Scientist: A tyrosine stands out in this mostly helical site on the RteC protein from Prevotella, among leucines and acidic residues. The binder is a 69-residue minibinder.

Target sequence: MIQKDYYLRMIEEFGRALANFMERRHDAARRDREMADLYRQYVGDYTLVRNLSVEETMVYAHDQWADDERIGRLGMLAELLYAEATYCAVPISTLLYDKAYQLYDYVETHGDTYSIDRHKKMEAIRRILKDKG

Starting binder: MNPLFEIARGWAERGQVRLAMLALRVLAREPGVFPEEVVREVRSILDRGPTEENLRRAMEVAERALRAQ

Structure prediction before any mutation:
């Protein structure tokens, strides 16, 4: 109960931080530093976590996050990957979208909440990846 | 030293073999970091299994290659 309240506050804090990040229009270097900071604060080292395969990500998540946090943390990672994909070029954007989609699907399957926003992003990814080939 | 290698080293020092190996796998995949023969050698060692011996060997290969650059 007490741990669940702390966890929910962290999820809300993450949502605001990501929204603020997306509203800023900084140069690439500052943007990349801010993205790395978001990773470090919520999911781990940017260069490591962003570049894990989905299978490797699951190993990392099981070791690094408690059972009651794991789904939410994977959801945050999916959001970070999705956000970065929107400002990257092919083929990097394709890789990020694909990983984000797989993580969104995992969260949808194993989570106990339905999210209209997540479903909209998953549908958007399907359209983007279909259109690019 | 390369930041991913330092992450691997930190986990290795704490006995977290699987995590250290994940960091090395990401490092080996990073474009431009290693020649292909080093990438293959690191992956071959890691694929043998999650043991401290294999981790130490893979880290030695990676460290040597990083210092040669």
């Amino acid at each position: 109960m007490i741990q669940k309240d702390y966890y929910l506050r962290m999820i809300e804090e993450f949502g605001r931080a990501l929204a603020n990040f997306m509203e800023r229009r900084h140069d690439a270097a500052r943007r990349d530093r801010e993205m790395a900071d978001l990773y470090r604060q919520y999911v781990g080292d940017y260069t490591l976590v962003r570049n894990l395969s989905v299978e490797e990500t699951m190993v990392y998540a099981h070791d690094q996050w408690a059972d009651d946090e794991r789904i939410g943390r994977l959801g945050m990672l999916a959001e970070l990957l999705y956000a970065e994909a929107t400002y990257c070029a092919v083929p990097i954007s394709t890789l990020l979208y694909d990983k984000a989609y797989q993580l969104y699907d995992y969260v949808e399957t194993h989570g106990d909440t339905y999210s209209i926003d997540r479903h909209k992003k998953m549908e958007a990814i399907r359209r983007i990846l279909k259109d690019k080939g | 030293m390369n930041p991913l290698f330092e992450i691997a080293r930190g986990w290795a020092e704490r006995g977290q073999v699987r995590l250290a190996m994940l960091a090395l796998r990401v490092l080996a995949r990073e474009p431009g970091v290693f020649p292909e023969e080093v990438v293959r050698e690191v992956r071959s060692i890691l694929d043998r299994g999650p043991t401290e011996e294999n981790l130490r060997r893979a880290m030695e290969v990676a460290e040597r290659a990083l210092r040669a650059q």

How do they meet?

Colleague: The complexes are predicted, and every effect on binding is inferred from those models, with nothing measured. On binder helix 1, L4 rests against target T47 and L48, I7 against D45, and W11 against L48 and that tyrosine, Y60. On helix 2, L19 meets target Y60 and D63, L22 meets L52, E56 and V59, and V26 meets L48, N51 and L52. Binder R29 forms a salt bridge with target E56 and a hydrogen bond to the N51 backbone. Each step edits the parent, the best binder so far.

Scientist: What happens with A23→R and R29→P?

Colleague: Predicted affinity decreases sharply, and no reliable binding arrangement emerges. Proline cannot make R29's polar links, and arginine may be too large where A23 grazes target L48.

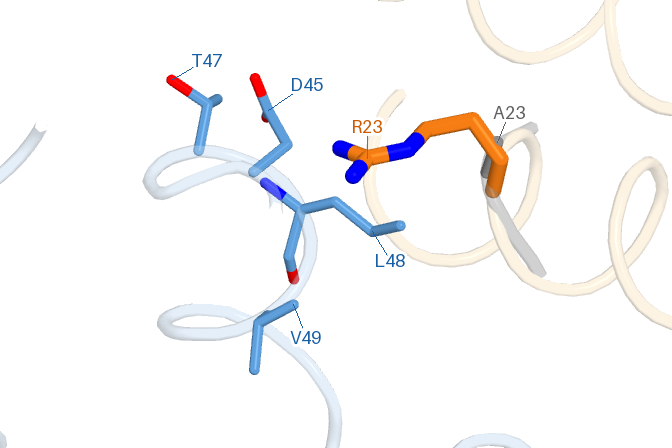
A23→R on the parent's pose, with the old side chain gray, the new one orange, and target D45, T47, L48 and V49 blue. Only one of the repeated predictions is pictured each time, with dashes for its possible hydrogen bonds; the discussion ignores those that don't recur across predictions.

Scientist: And L4→M, R18→Q, R25→Q and V26→A?

Colleague: They are expected to hurt badly, and the binder's placement becomes uncertain. Alanine offers less surface than V26 to target L48 and L52, and losing two arginines may weaken attraction to this acidic site.

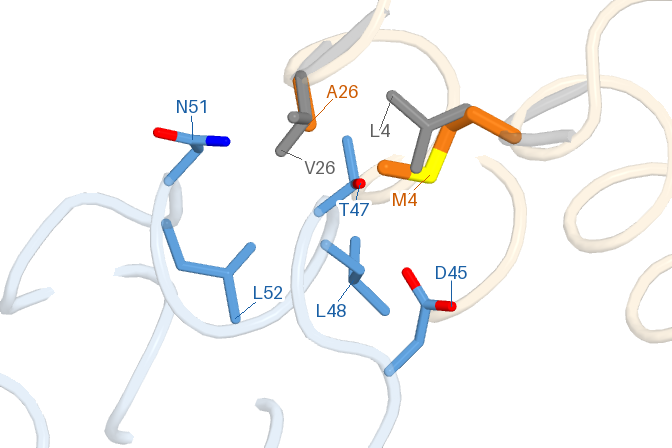
L4→M and V26→A on the parent's pose, near target T47, L48, N51 and L52.

Scientist: What about L19→F with A23→I?

Colleague: Predicted affinity falls steeply, with no dependable docking. Both side chains grow, so crowding against target Y60 or L48 is plausible.

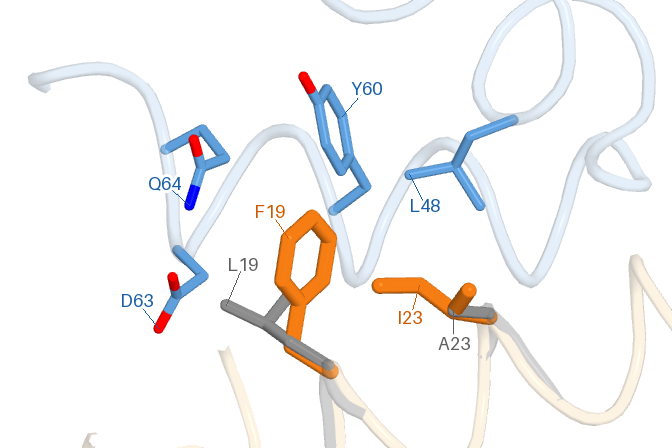
L19→F and A23→I on the parent's pose, near target L48, Y60 and D63.

Scientist: How do R18→F, L19→Y, R25→H and E30→H fare?

Colleague: This step is expected to hurt greatly, and the complex is unresolved. Rings replace L19 beside target Y60 and the arginines that skim V59 and E56, perhaps fitting poorly. Binder E30, in a loop, has no lasting contact to lose.

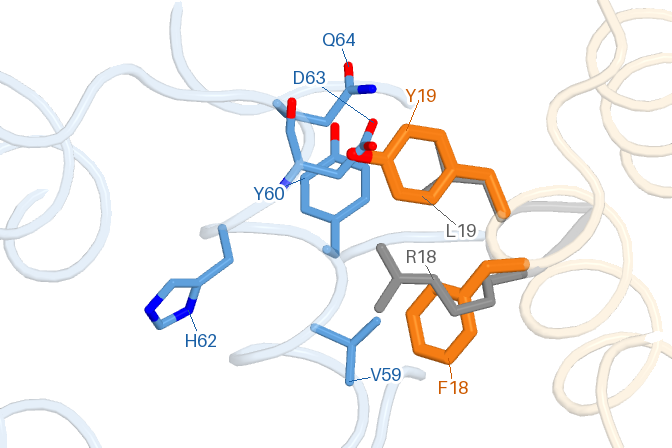
L19→Y and R18→F on the parent's pose, near target V59, Y60 and D63.

Scientist: Take L22→V, R25→Y, V26→M and E30→Q.

Colleague: There is a large decrease in predicted affinity, without a trustworthy placement. Binder L22 and V26 both touch target L52, and shortening one while lengthening the other may spoil that shared fit.

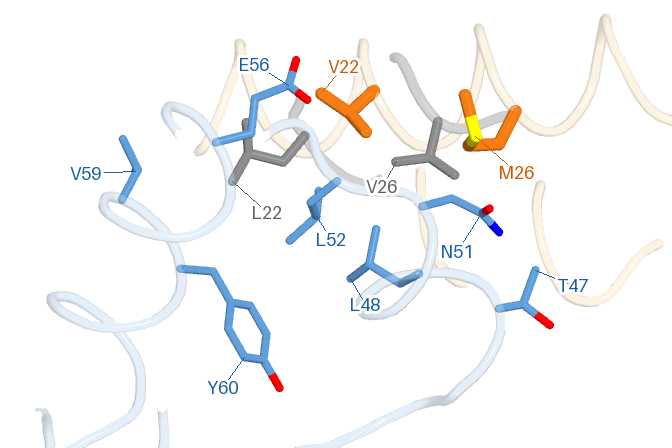
V26→M and L22→V with target L48, N51, L52 and E56.

Scientist: What do L4→E and R29→Y do?

Colleague: Predicted affinity drops a long way, and the docking is unclear. Glutamate brings charge to a nonpolar contact with target L48, and tyrosine cannot form the salt bridge to E56. Either could be responsible.

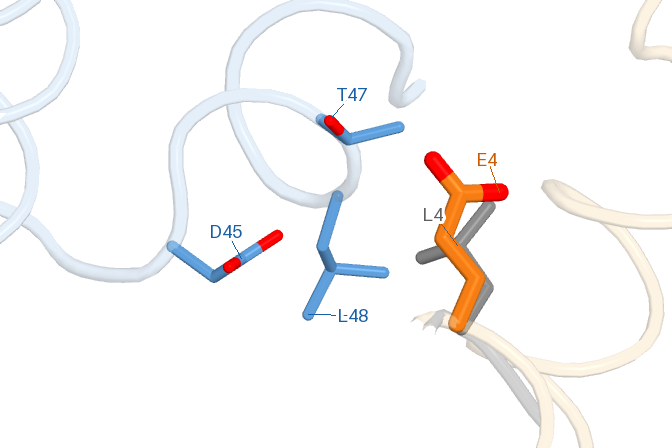
L4→E on the parent's pose, beside target D45, T47 and L48.

Scientist: And L4→I, R9→I, W11→F and E41→R?

Colleague: They should hurt considerably, by the prediction. Binder I4 keeps target T47 but loses L48, while the smaller F11 keeps L48 but loses Y60. Positions 9 and 41 make no consistent contact before or after, so thinner packing along helix 1 is the likelier cause.

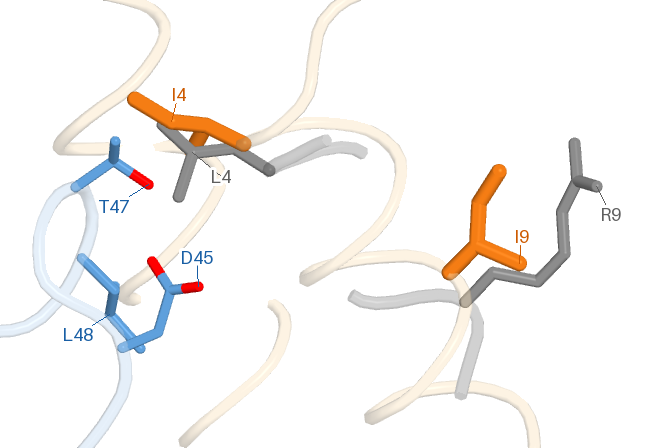
L4→I and R9→I with target D45, T47 and L48.

Scientist: What about V26→R alone?

Colleague: Predicted affinity decreases greatly, and the binder has no reliable position. Valine sits compactly against target L48, N51 and L52, where a long, charged side chain probably cannot be accommodated.

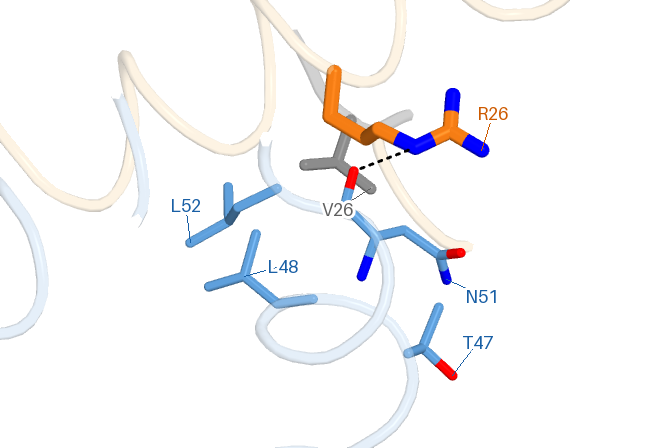
V26→R beside target L48, N51 and L52.

Scientist: And L22→M alone?

Colleague: It is expected to hurt a great deal. Methionine retains target L52, E56 and V59 and even adds Y60, so the contacts don't explain the loss. Its greater flexibility may cost more on binding than leucine's branched shape.

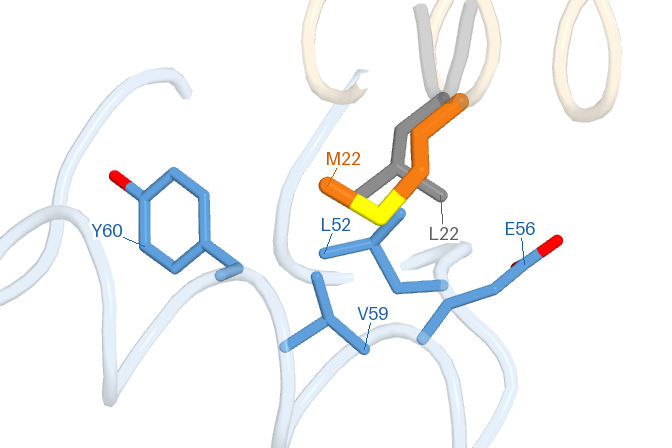
L22→M among target L52, E56, V59 and Y60.

Scientist: What does I7→N do?

Colleague: Predicted affinity increases, and this becomes the parent. Isoleucine lies against target D45, whereas asparagine only brushes D45 and T47, and binder L22 gains contact with target Y60. A polar residue may suit the aspartate's surroundings, or a smaller one may let helix 2 settle differently.

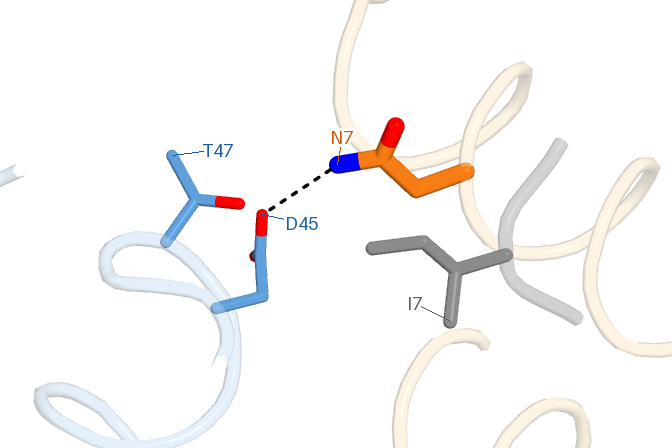
I7→N beside target D45 and T47.

Scientist: From there, R18→P, L19→Q, L22→F and R29→K?

Colleague: Predicted affinity is far lower, with no convincing complex. In this parent, R18 leans on target D63, L19 on Y60 and Q64, and L22 on L52, E56 and Y60. All three change along with R29, so no single edit can be blamed.

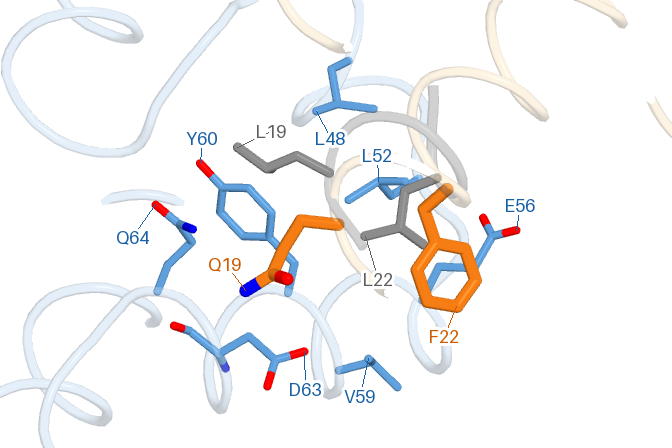
L22→F and L19→Q with target L52, E56, Y60 and Q64.

Scientist: How about Q16→H, L19→Y, L22→I and R29→K?

Colleague: The set is expected to hurt severely and leaves the placement in doubt. Binder Q16 is a loop residue without a stable contact, but both leucines by target Y60 change shape. Lysine keeps R29's charge, yet may not reach target N51 and E56 together as arginine does.

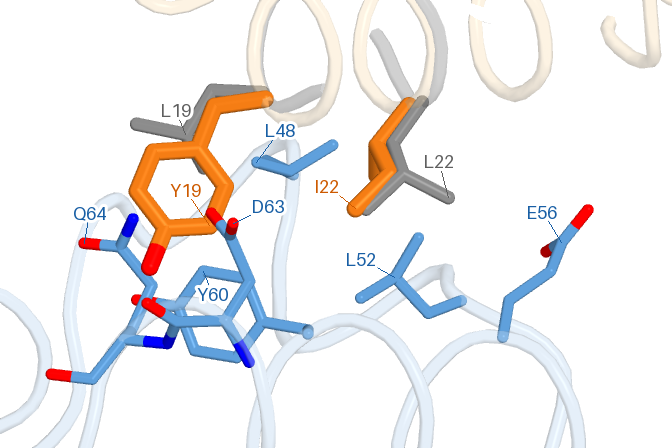
L22→I and L19→Y on the parent's pose, near target L52, E56, Y60 and Q64.

Scientist: And R25→M with R29→E?

Colleague: Predicted affinity decreases steeply. Neither new residue holds the target, and glutamate would plausibly repel target E56. The binder shifts: W11 and R14 engage target D63 and Q16 meets V59, but L19 leaves target Y60, and L22 leaves L52 and E56. The new contacts apparently don't compensate.

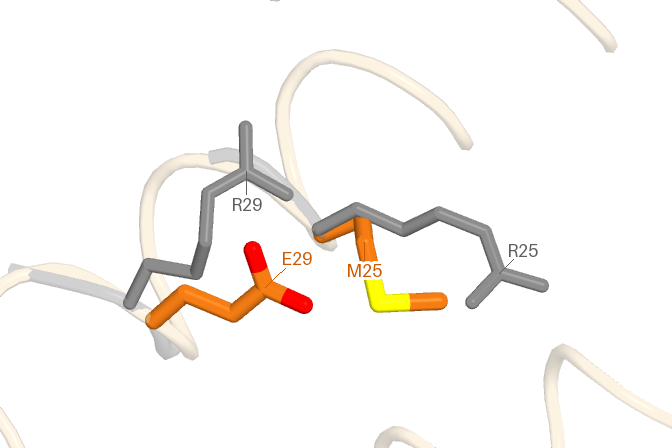
R29→E and R25→M, with the parent overlaid on the new pose and no target residue near enough to draw.

Scientist: What follows from L4→F and R18→P?

Colleague: A large loss of predicted affinity. Binder F4 touches target T47 but no longer L48, and binder V26 loses target L52. P18 still meets target D63, though without a positive charge to complement it.

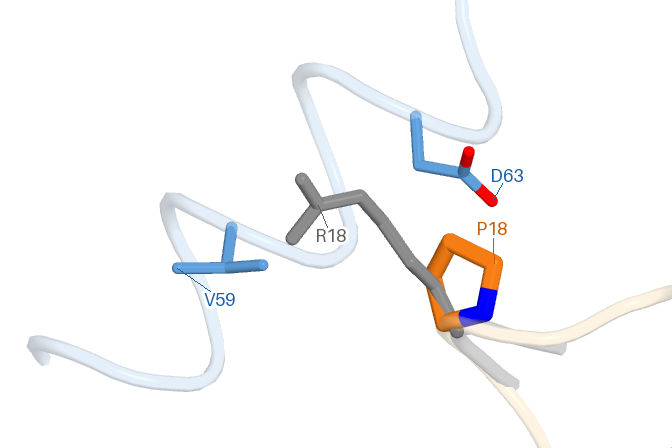
R18→P beside target V59 and D63.

Scientist: And L4→K with L22→I?

Colleague: The pair is expected to hurt heavily, and no clear docking remains. Lysine puts charge near target L48, while isoleucine branches closer to the backbone and may fit less well between target L52 and Y60.

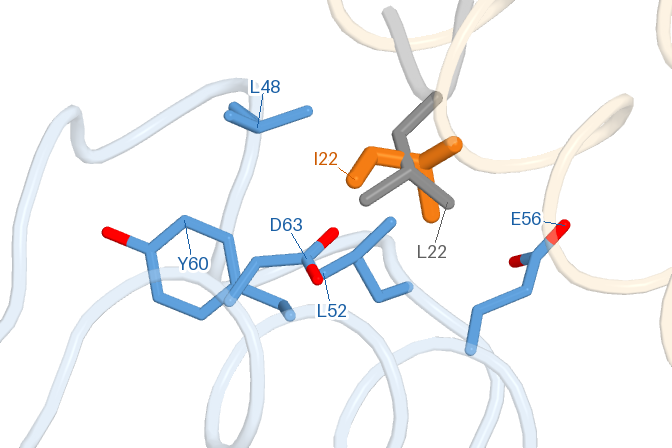
L22→I among target L52, E56 and Y60.

Scientist: What about L19→M and A28→M?

Colleague: They are expected to help, and both carry forward. Binder M19 keeps target Y60 and Q64 and adds D63, and binder W11 also reaches Q64. Flexible methionine may adapt well to this partly polar patch. M28, on helix 2, makes no persistent contact, though an indirect contribution remains possible.

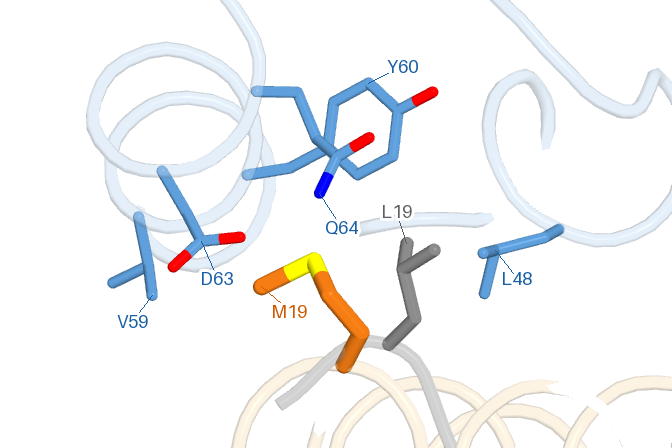
L19→M beside target Y60, D63 and Q64.

Scientist: How do N7→I, M19→L, A23→P and R48→E fare?

Colleague: Predicted affinity rises, giving a new parent. Positions 7 and 19 revert, with I7 against target D45 and L19 against Y60 and D63. Binder P23 presses on target L48, which alanine only grazes, so its compact ring may fill a small gap. Binder W11 trades target Q64 for Y60, and R18 gains a salt bridge with target D63. Binder E48, on helix 3, stays off the interface. The gain belongs to the set and doesn't show that either reversion helps alone.

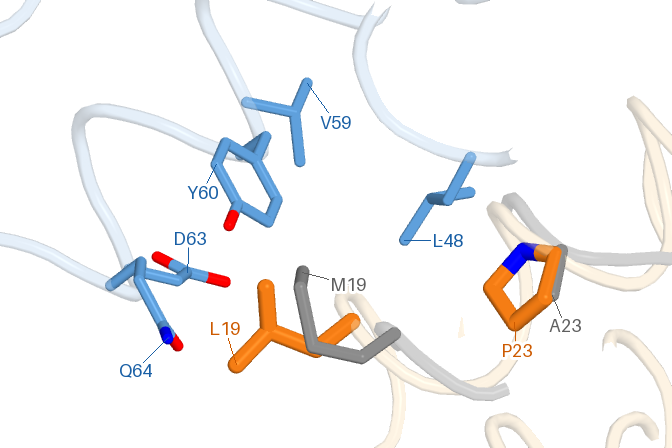
M19→L and A23→P with target L48, Y60 and D63.

Scientist: Then L19→Q, P23→Y, V26→S and R29→I?

Colleague: Predicted affinity plunges, and the binder cannot be placed with confidence. Two nonpolar contacts turn polar, tyrosine may crowd target L48, and isoleucine cannot reproduce R29's bonds to target N51 and E56.

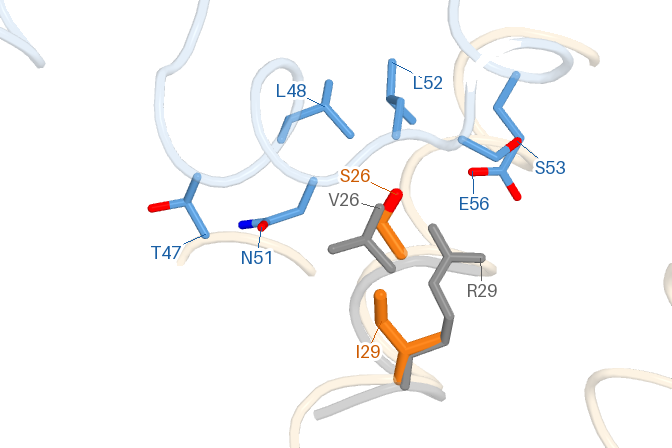
R29→I and V26→S on the parent's pose, near target N51, L52 and E56.

Scientist: And W11→Y with E60→R?

Colleague: Predicted affinity is essentially unchanged, so the parent stays. Binder Y11 exchanges tryptophan's packing against target L48 and Y60 for a hydrogen bond to Q64, perhaps an even trade. Binder position 60, on helix 4, has no regular contact either way.

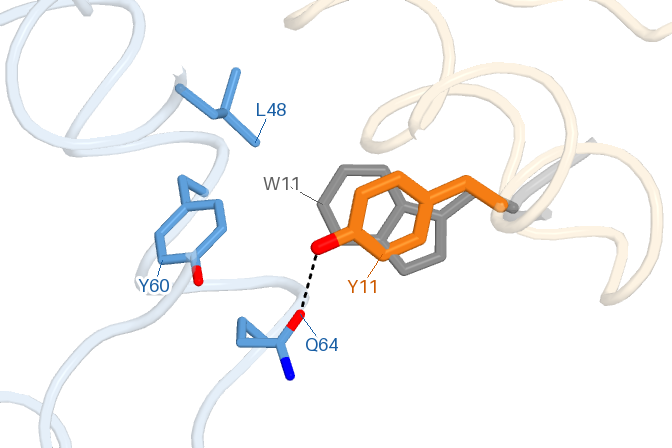
W11→Y with target L48, Y60 and Q64.

Scientist: Which design comes out best overall?

Colleague: The current parent, whose predicted affinity is far above the start's and whose interface is modelled with confidence. Its net edits are A23→P, A28→M and R48→E.

Final binder: MNPLFEIARGWAERGQVRLAMLPLRVLMREPGVFPEEVVREVRSILDEGPTEENLRRAMEVAERALRAQ

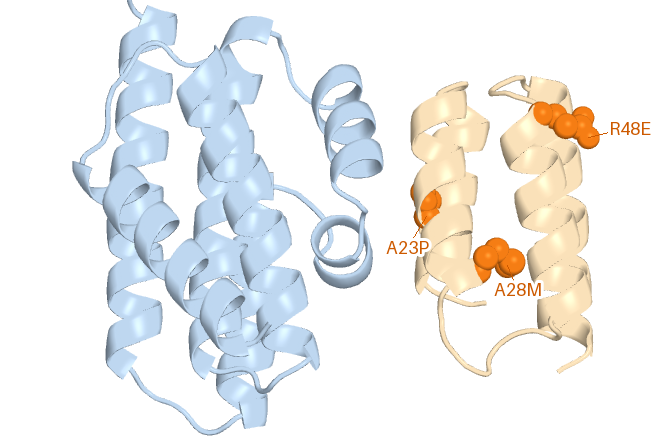
The whole final complex, with the target pale blue, the binder pale orange, and side chains that differ from the start as orange spheres.

Scientist: So what does this target want from a binder?

Colleague: The predictions favor closely fitted nonpolar side chains on helix 2, flanked by arginines. That means leucine at 22 against target L52, E56 and Y60, valine at 26 by target N51, a compact residue such as proline at 23 against target L48, and leucine or methionine at 19 by target Y60. Binder R18 and R29 pair with target D63 and E56, and R29 also holds the N51 backbone. On helix 1, they favor leucine at 4 against target T47 and L48, and accept isoleucine or asparagine at 7 and tryptophan or tyrosine at 11.

The clearest things to avoid are methionine at 22 and arginine at 26, each expected to hurt greatly on its own. The predictions also disfavor replacing L4 or R29, aromatic rings at 19 and bulky residues at 23, though that evidence comes only from combined edits.